The target is a gamma carbonic anhydrase family protein from Rhodobacterales.

Target sequence: MPLLSLNDNSPYVAEPSSCWFAPNCNIIGNVSISSGVSVWFGAVVRGDNEEIQIKANSNIQENSILHTDEGFPLVIDAGCTIGHASILHGCKIGGNSLIGMGSTILNGAQIGKNCIIGAGSLIVQDQVIPEGSLVFGRPGKMIRQLSKQEVNSNKRAAMIYSKKIKIYRSSLHHFAG

Starting minibinder: SEFFLTEEDYEQIRALLKAEARYYEQEYDYVIELARAEGDEEELAELEEDKAVMEQNYPKYLEELDEAYANQ

Predicted starting complex, target first:
């Protein structure tokens, strides 16, 4: 079971039938999950410190690690894509943002809505990324504002995962061999 | 100028961007084939357009990364 209680802290899932959680992910403790959220294989969401909130239609892709420190809750606003093997630690991700695979987002970082954090980027503690930014690097630097087409492309990428919820809920089963 | 990338960071980020592009291409192909099998022509057309946009975006990101690295 990917949903785990720690003492009196249990994950809250607003609309379980709209979500999908991979069998080998772990969602622990003080975690609040909104409708249409998916958490993929090997991801760890550990709410044993500050609260972790994952808002509607966001997807947490394979092997991503979500955790917090004292004073640094983690909030992922609606429609976000959290790419493979990302580390999100005590940060806030504005809605419809795409966190590229292999990125690290540290305590107190604030990513505005409609951003792209390029694959492999490092967003350091307390760094503020304005809304609509394209960011690359270690540390991340703003390259430019996103176009409207790019903002819409983020929305479309997140919708792929909404479609995959239905597929994985109904069609994933053990190999008979 | 304002972009600090070691050669190693640049190479790793560039490789990850390429991998990410291939990943989304495969994801779009998968859902496109599902829409085709279901006969959902409106969704198929939307997904094909979305894929084409993604295929335009990632080459631009690679160029912008290359330019940032060269000009720092």
């Amino acid at each position: 079971m990917p949903l785990l209680s720690l003492n009196d802290n249990s994950p809250y899932v607003a609309e379980p039938s709209s979500c999908w959680f991979a069998p080998n992910c772990n969602i622990i403790g003080n975690v609040s999950i909104s409708s249409g959220v998916s958490v993929w294989f090997g991801a760890v969401v550990r709410g044993d410190n500050e609260e972790i909130q994952i808002k509607a239609n966001s997807n947490i892709q394979e092997n991503s690690i979500l955790h917090t420190d004292e004073g640094f809750p983690l909030v992922i606003d609606a429609g976000c894509t959290i790419g493979h093997a990302s580390i999100l630690h005590g940060c806030k991700i504005g809605g419809n943002s795409l966190i590229g695979m292999g990125s690290t987002i540290l305590n107190g970082a604030q990513i505005g809505k409609n951003c792209i954090i390029g694959a492999g980027s490092l967003i350091v503690q307390d760094q503020v990324i304005p809304e609509g930014s394209l960011v690359f690097g270690r540390p991340g630097k703003m390259i430019r504002q996103l176009s409207k087409q790019e903002v819409n492309s983020n929305k479309r990428a997140a919708m792929i995962y909404s479609k995959k919820i239905k597929i994985y809920r109904s069609s994933l089963h053990h190999f008979a061999g | 100028s304002e972009f600090f990338l070691t050669e190693e960071d640049y190479e790793q980020i560039r490789a990850l961007l390429k991998a990410e592009a291939r990943y989304y291409e495969q994801e779009y192909d998968y859902v496109i084939e599902l829409a085709r099998a279901e006969g959902d022509e409106e969704e198929l057309a939307e997904l094909e357009e979305d894929k084409a946009v993604m295929e335009q975006n990632y080459p631009k990101y690679l160029e912008e990364l290359d330019e940032a690295y060269a000009n720092q």

Every structure and binding effect described here comes from computer prediction, not laboratory measurement.

The first trial is D9N+L16M+L47E. In the binder's first helix, Asp9 forms a salt bridge with the target's Arg138 and Leu16 rests against its Met101 and Ala119. Leu47, in the second helix, grazes the target's Lys163. With these swaps, the binder is predicted to grip worse. Glu47 pairs with Lys163, but neutral Asn9 gives up its salt bridge and Met16 leaves Met101, which may outweigh the gain.

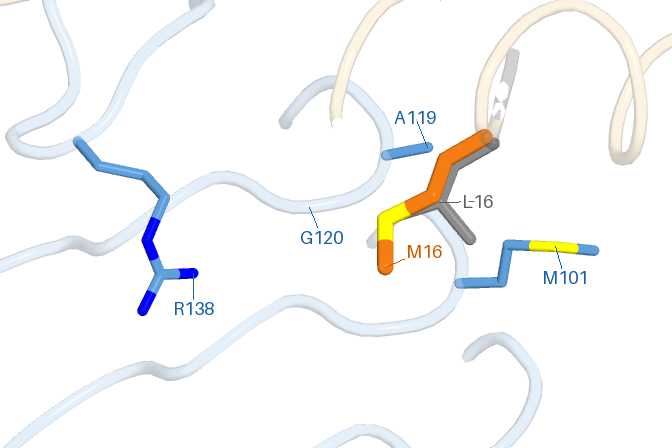
L16M beside the target's Met101, Ala119 and Arg138, with the old side chain gray, the new one orange and the target's residues blue. Only one of the repeated predictions is pictured each time, with dashes for its possible hydrogen bonds; the discussion ignores those that don't recur across predictions.

Next comes F3M+L17Y+Y28N. Phe3, in the binder's opening loop, has no lasting contact, while Leu17 lies against the target's Ala119 and Phe136, and Tyr28 against its Ile160. The prediction is a regression from the running best, still the starting design. Met3 only brushes Arg138, Tyr17 trades its partners for Gly118, and Asn28 hardly reaches Ile160. Lost hydrophobic contact is a plausible cause.

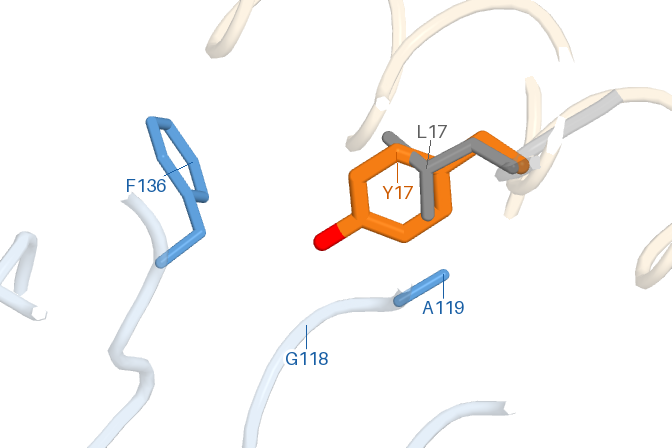
L17Y with the target's Gly118, Ala119 and Phe136.

Trial 3 is D9W+L17R+E20D+E64S. Besides the Asp9 and Leu17 contacts, it involves Glu20, which hydrogen-bonds to the target's Met101 backbone, and Glu64, paired with its Arg144. Make these swaps and predicted binding drops sharply. Trp9 spreads over Gly120, Gly137 and Arg138, apparently displacing the binder's Ile13 and Gln12. Arg17 finds no steady partner, and the shorter Asp20 loses the backbone bond. Ser64 still hydrogen-bonds to Arg144, but both mutated salt bridges are gone.

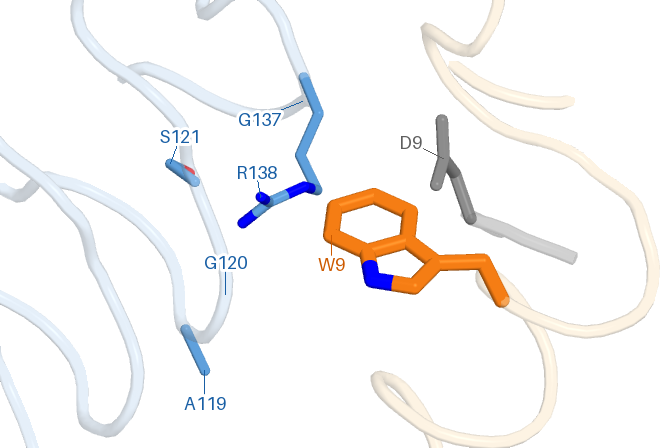
D9W with the target's Gly120, Gly137 and Arg138.

Trial 4, Q12M+I13L+Y28H+L34N, stays within the first helix. Gln12 hydrogen-bonds to the target's Arg138, Ile13 covers its Gly120 and Gly137, and Tyr28 and Leu34 touch its Ile160 and Ile167 respectively. The modelled binder grips worse. All those partners remain and Leu13 adds Arg138, but Met12 cannot make the hydrogen bond. The more polar His28 and Asn34 may also be poorer company for isoleucines.

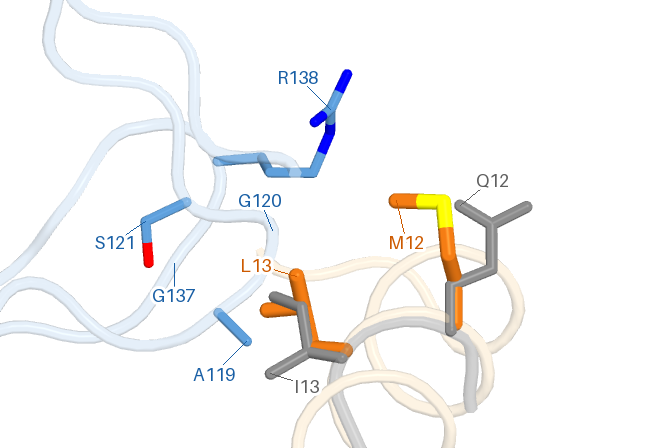
I13L and Q12M with the target's Gly120, Gly137 and Arg138.

Trial 5 tries F3Y+I13M+Y23H. Phe3 is unengaged, Ile13 covers the two target glycines, and Tyr23 touches the target's His84 and Tyr161, hydrogen-bonding to the latter. The prediction is an improvement on the running best, so all three swaps carry forward. Tyr3 brushes Arg138 and Pro139, and His23 keeps the His84 contact and the hydrogen bond. Met13 extends to Phe136. Its long, flexible side chain may suit this surface, though no swap is tested alone.

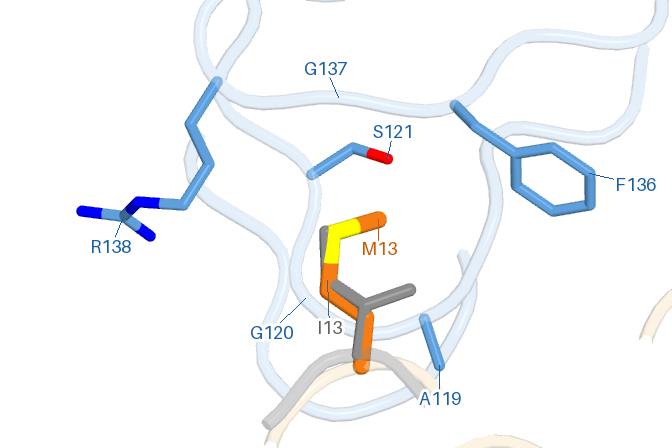
I13M with the target's Gly120, Phe136 and Gly137.

In L16I+E20S+L47Q+L65V, Leu16 and Glu20 both start against the target's Met101, Leu47 now grazes its Ile160, and Leu65 meets its Phe136. Predicted binding goes down steeply. Ile16 and Val65 keep their partners and Gln47 stays peripheral, but Ser20 loses the bond to the Met101 backbone. The binder's Tyr24 also lets go of the target's Gln61 and Leu98. As with Asp20, a shorter side chain seems unable to do glutamate's job.

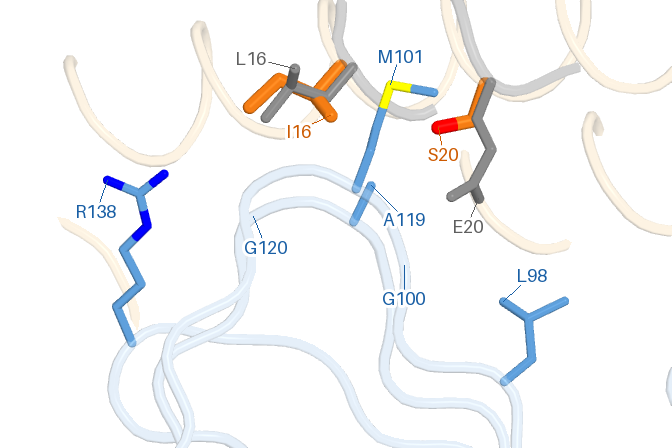
L16I and E20S with the target's Leu98, Met101 and Ala119.

Trial 7 is F4A+L17F+E27K+K60E. Phe4 touches the target's Phe136, Gly137 and Lys141 and shares a backbone hydrogen bond with its Arg138. Leu17 meets Ala119 and Phe136, Glu27 pairs with the target's Lys164, and Lys60 sits near its like-charged Arg144. This binder is expected to grip worse. Ala4 disengages, Phe17 adds Gly118, and Glu60 only skims Arg144. Lys27 replaces a salt bridge with two neighboring positive charges, a likely penalty.

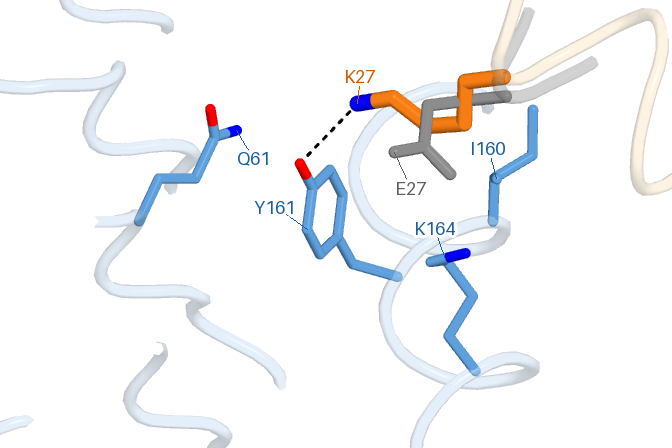
E27K with the target's Ile160, Tyr161 and Lys164.

Then comes L16F+V31D+N57Q. Leu16 rests against the target's Met101 and Ala119, Val31 touches its Ile160 and Lys163, and Asn57 lightly meets its Gln149, Glu150 and Ser153. The computed result is a step back from the running best. Phe16 adds Gly102 and Gly120, Gln57 hydrogen-bonds to Ser153, and Asp31 pairs with Lys163. However, Asp31 leaves Ile160 and the binder's Leu34 leaves Ile167. A charge may be unwelcome among these hydrophobic side chains.

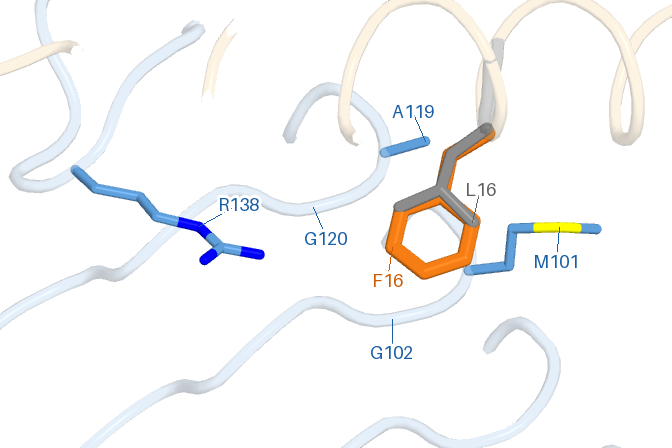
L16F with the target's Met101, Gly102, Ala119 and Gly120.

Trial 9 makes A19N+E27H+L34P. Ala19 grazes the target's Met101, Glu27 pairs with its Lys164, and Leu34 leans on its Ile167. Binding is predicted to fall a long way. Asn19 changes little, His27 exchanges the salt bridge for hydrogen bonds to Tyr161 and Lys164, and Pro34 loses contact. Proline lacks the backbone NH that a helix relies on, so it may also distort the binder.

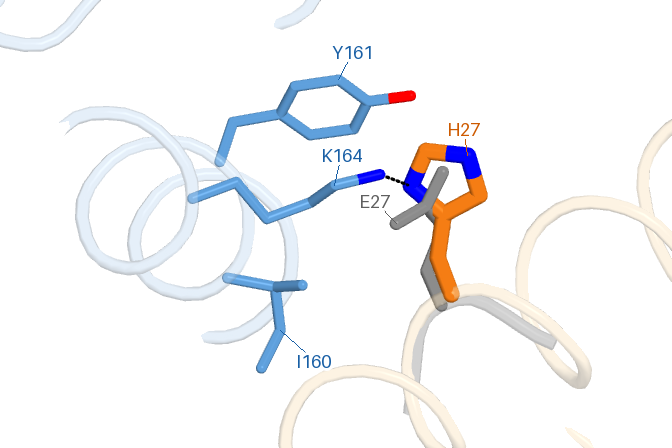
E27H with the target's Tyr161 and Lys164.

Trial 10 is L17A+V31A+E64N+L65Q. Leu17 and Leu65 share the target's Phe136, Val31 meets its Ile160 and Lys163, and Glu64 pairs with its Arg144. The modelled binder grips about the same, and the running best stands. The new alanines make little or no contact, while Gln65 stays on Phe136. Asn64 hydrogen-bonds to Arg144 and adds Leu134, and the binder's Leu5 and Tyr10 reach Phe136 as Phe4 leaves it. Gains and losses may cancel.

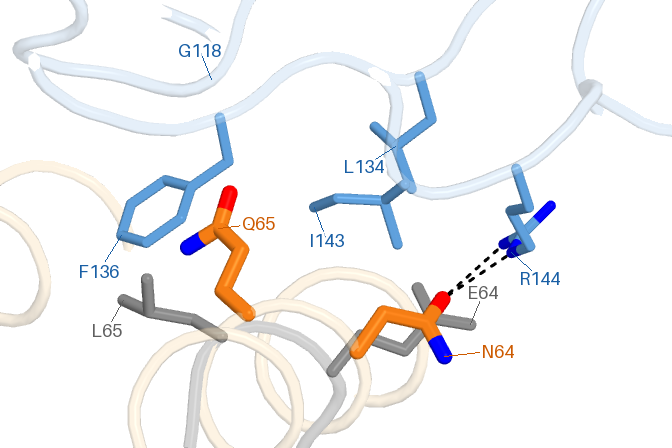
E64N and L65Q with the target's Leu134, Phe136 and Arg144.

In V31F+L62F+E64D+A68L, Val31 and Glu64 start with those same partners, Leu62 has none, and Ala68 just reaches the target's Ile143. The prediction is an improvement, making this the running best. Phe31 spans the target's Ile160, Lys163, Lys164 and Ile167. Asp64 keeps the Arg144 salt bridge while adding Leu134, Phe136 and Ile143, and Leu68 covers Phe136 and Ile143. Phe62 makes no steady contact. In the binder's loop, Tyr3 gains hydrogen bonds to the target's Arg138 and Pro139 backbone as Phe4 loses its hold. Fuller coverage of two hydrophobic patches probably helps, but the credit cannot be divided.

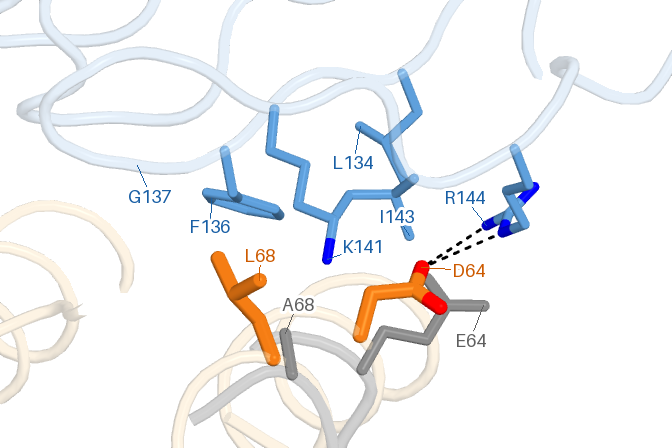
E64D and A68L with the target's Leu134, Phe136, Ile143 and Arg144.

Trial 12 tries L5M+M13Q+L16A+L65I. Leu5 touches the target's Gly137 and Arg138, Met13 covers these plus Gly120 and Phe136, Leu16 now only skims the area around Met101, and Leu65 meets Phe136. Predicted binding goes down. Gln13 hydrogen-bonds to the target's Ser121 and the backbone of Ala119 and Gly137, but leaves Phe136. Ala16 touches Ala119, Ile65 keeps Phe136, Met5 loosens, and Tyr3 loses its backbone bonds. Polar groups already bond well to water, so the new bonds may not repay these losses.

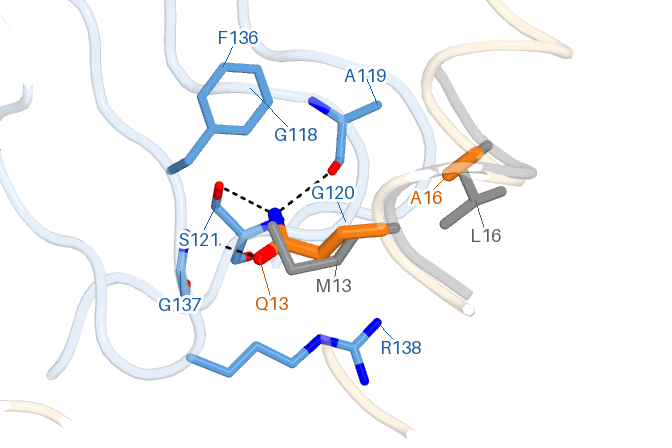
M13Q and L16A with the target's Ala119, Ser121, Phe136 and Gly137.

Next is E20Q+H23F+Y24N+D50N. The binder's Glu20, His23 and Tyr24 hydrogen-bond to the target's Met101, Tyr161 and Gln61 respectively, and Asp50 pairs with its Arg156. This binder is predicted to grip worse. Gln20 preserves its bond, but Phe23 touches Tyr161 without one and Asn24 falls out of contact. Asn50 keeps a hydrogen bond without the charge pairing, and Tyr3 again loses its bonds. The thinner polar network is a likely cause.

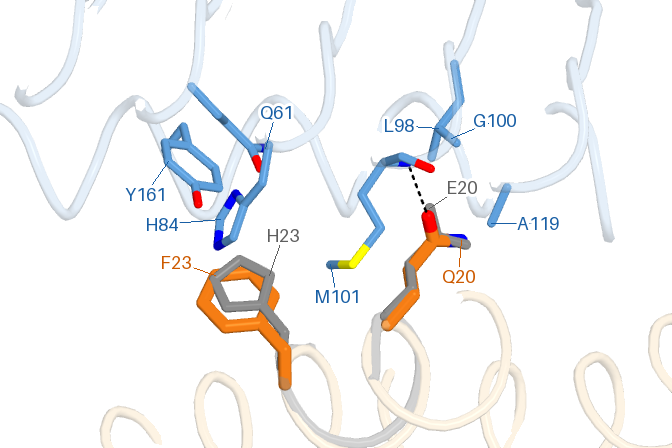
E20Q and H23F with the target's His84, Met101 and Tyr161.

Trial 14 is L17F+D50S+L68F. Leu17 meets the target's Ala119 and Phe136, Asp50 pairs with its Arg156, and Leu68 covers its Phe136 and Ile143. The prediction is a regression from the running best. The new rings add Gly118 at position 17 and Lys141 at 68, while Ser50 reduces the salt bridge to a hydrogen bond. The binder's Tyr3 leaves Lys141 and its Asp9 loosens against Arg138. Crowding or the lost charge could be responsible.

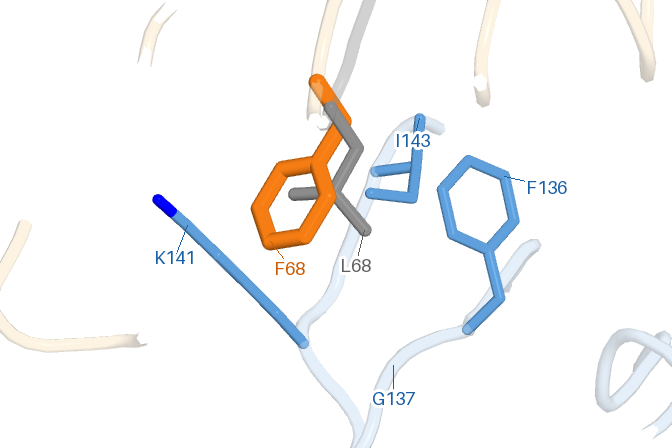
L68F with the target's Phe136, Lys141 and Ile143.

Trial 15 makes M13K+L16Y+Y24V. Met13 lies across the target's Gly120 and Phe136 through Arg138, Leu16 skims the neighboring surface, and Tyr24 hydrogen-bonds to its Gln61. Predicted binding drops sharply. No reliable bound arrangement emerges, so contacts cannot explain the result. One possibility is that Lys13 puts a positive charge on a largely nonpolar spot beside Arg138.

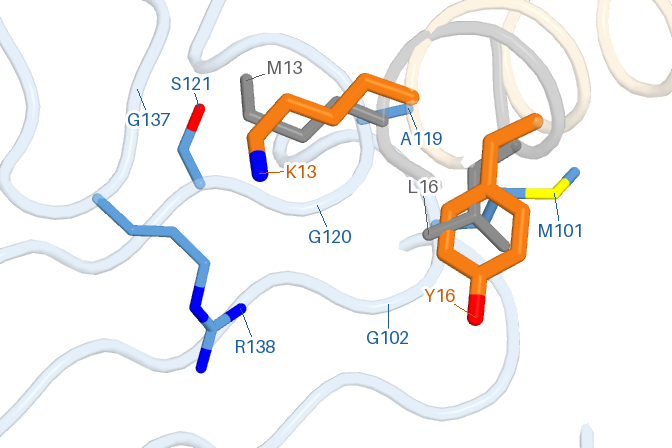
M13K and L16Y with the target's Met101, Gly120, Gly137 and Arg138.

The overall best comes from trial 11 and carries F3Y+I13M+Y23H+V31F+L62F+E64D+A68L. It has a confidently modelled interface and is predicted to bind better than the start.

Final sequence: SEYFLTEEDYEQMRALLKAEARHYEQEYDYFIELARAEGDEEELAELEEDKAVMEQNYPKYFEDLDELYANQ

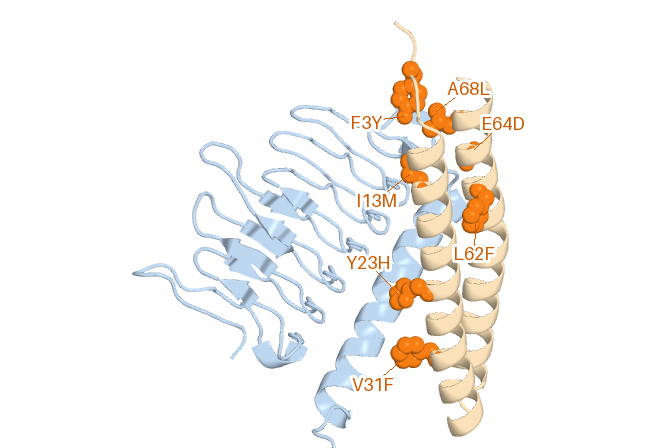
The final complex, with the target pale blue, the binder pale orange and side chains that differ from the start as orange spheres.

The predictions favor hydrophobic cover on two target patches, though every swap was judged alongside others. Around the target's Phe136 and Ile143, that comes from the binder's Met13, Leu17, Tyr61, Leu65 and Leu68. Around its Ile160 and Ile167, it comes from the binder's Tyr28 and Phe31.

They also favor acids at binder positions 9, 27, 50 and 64, facing the target's Arg138, Lys164, Arg156 and Arg144, although asparagine at 64 appears tolerable. Position 20 seems to need the reach of glutamate or glutamine to bond to the target's Met101 backbone. The binder's Tyr3, Gln12, His23 and Tyr24 supply further hydrogen bonds.

The predictions argue against lysine at binder positions 13 or 27, residues larger than leucine at 17, a charge at 31, proline within the helix, and trading hydrophobic cover for extra polar contacts.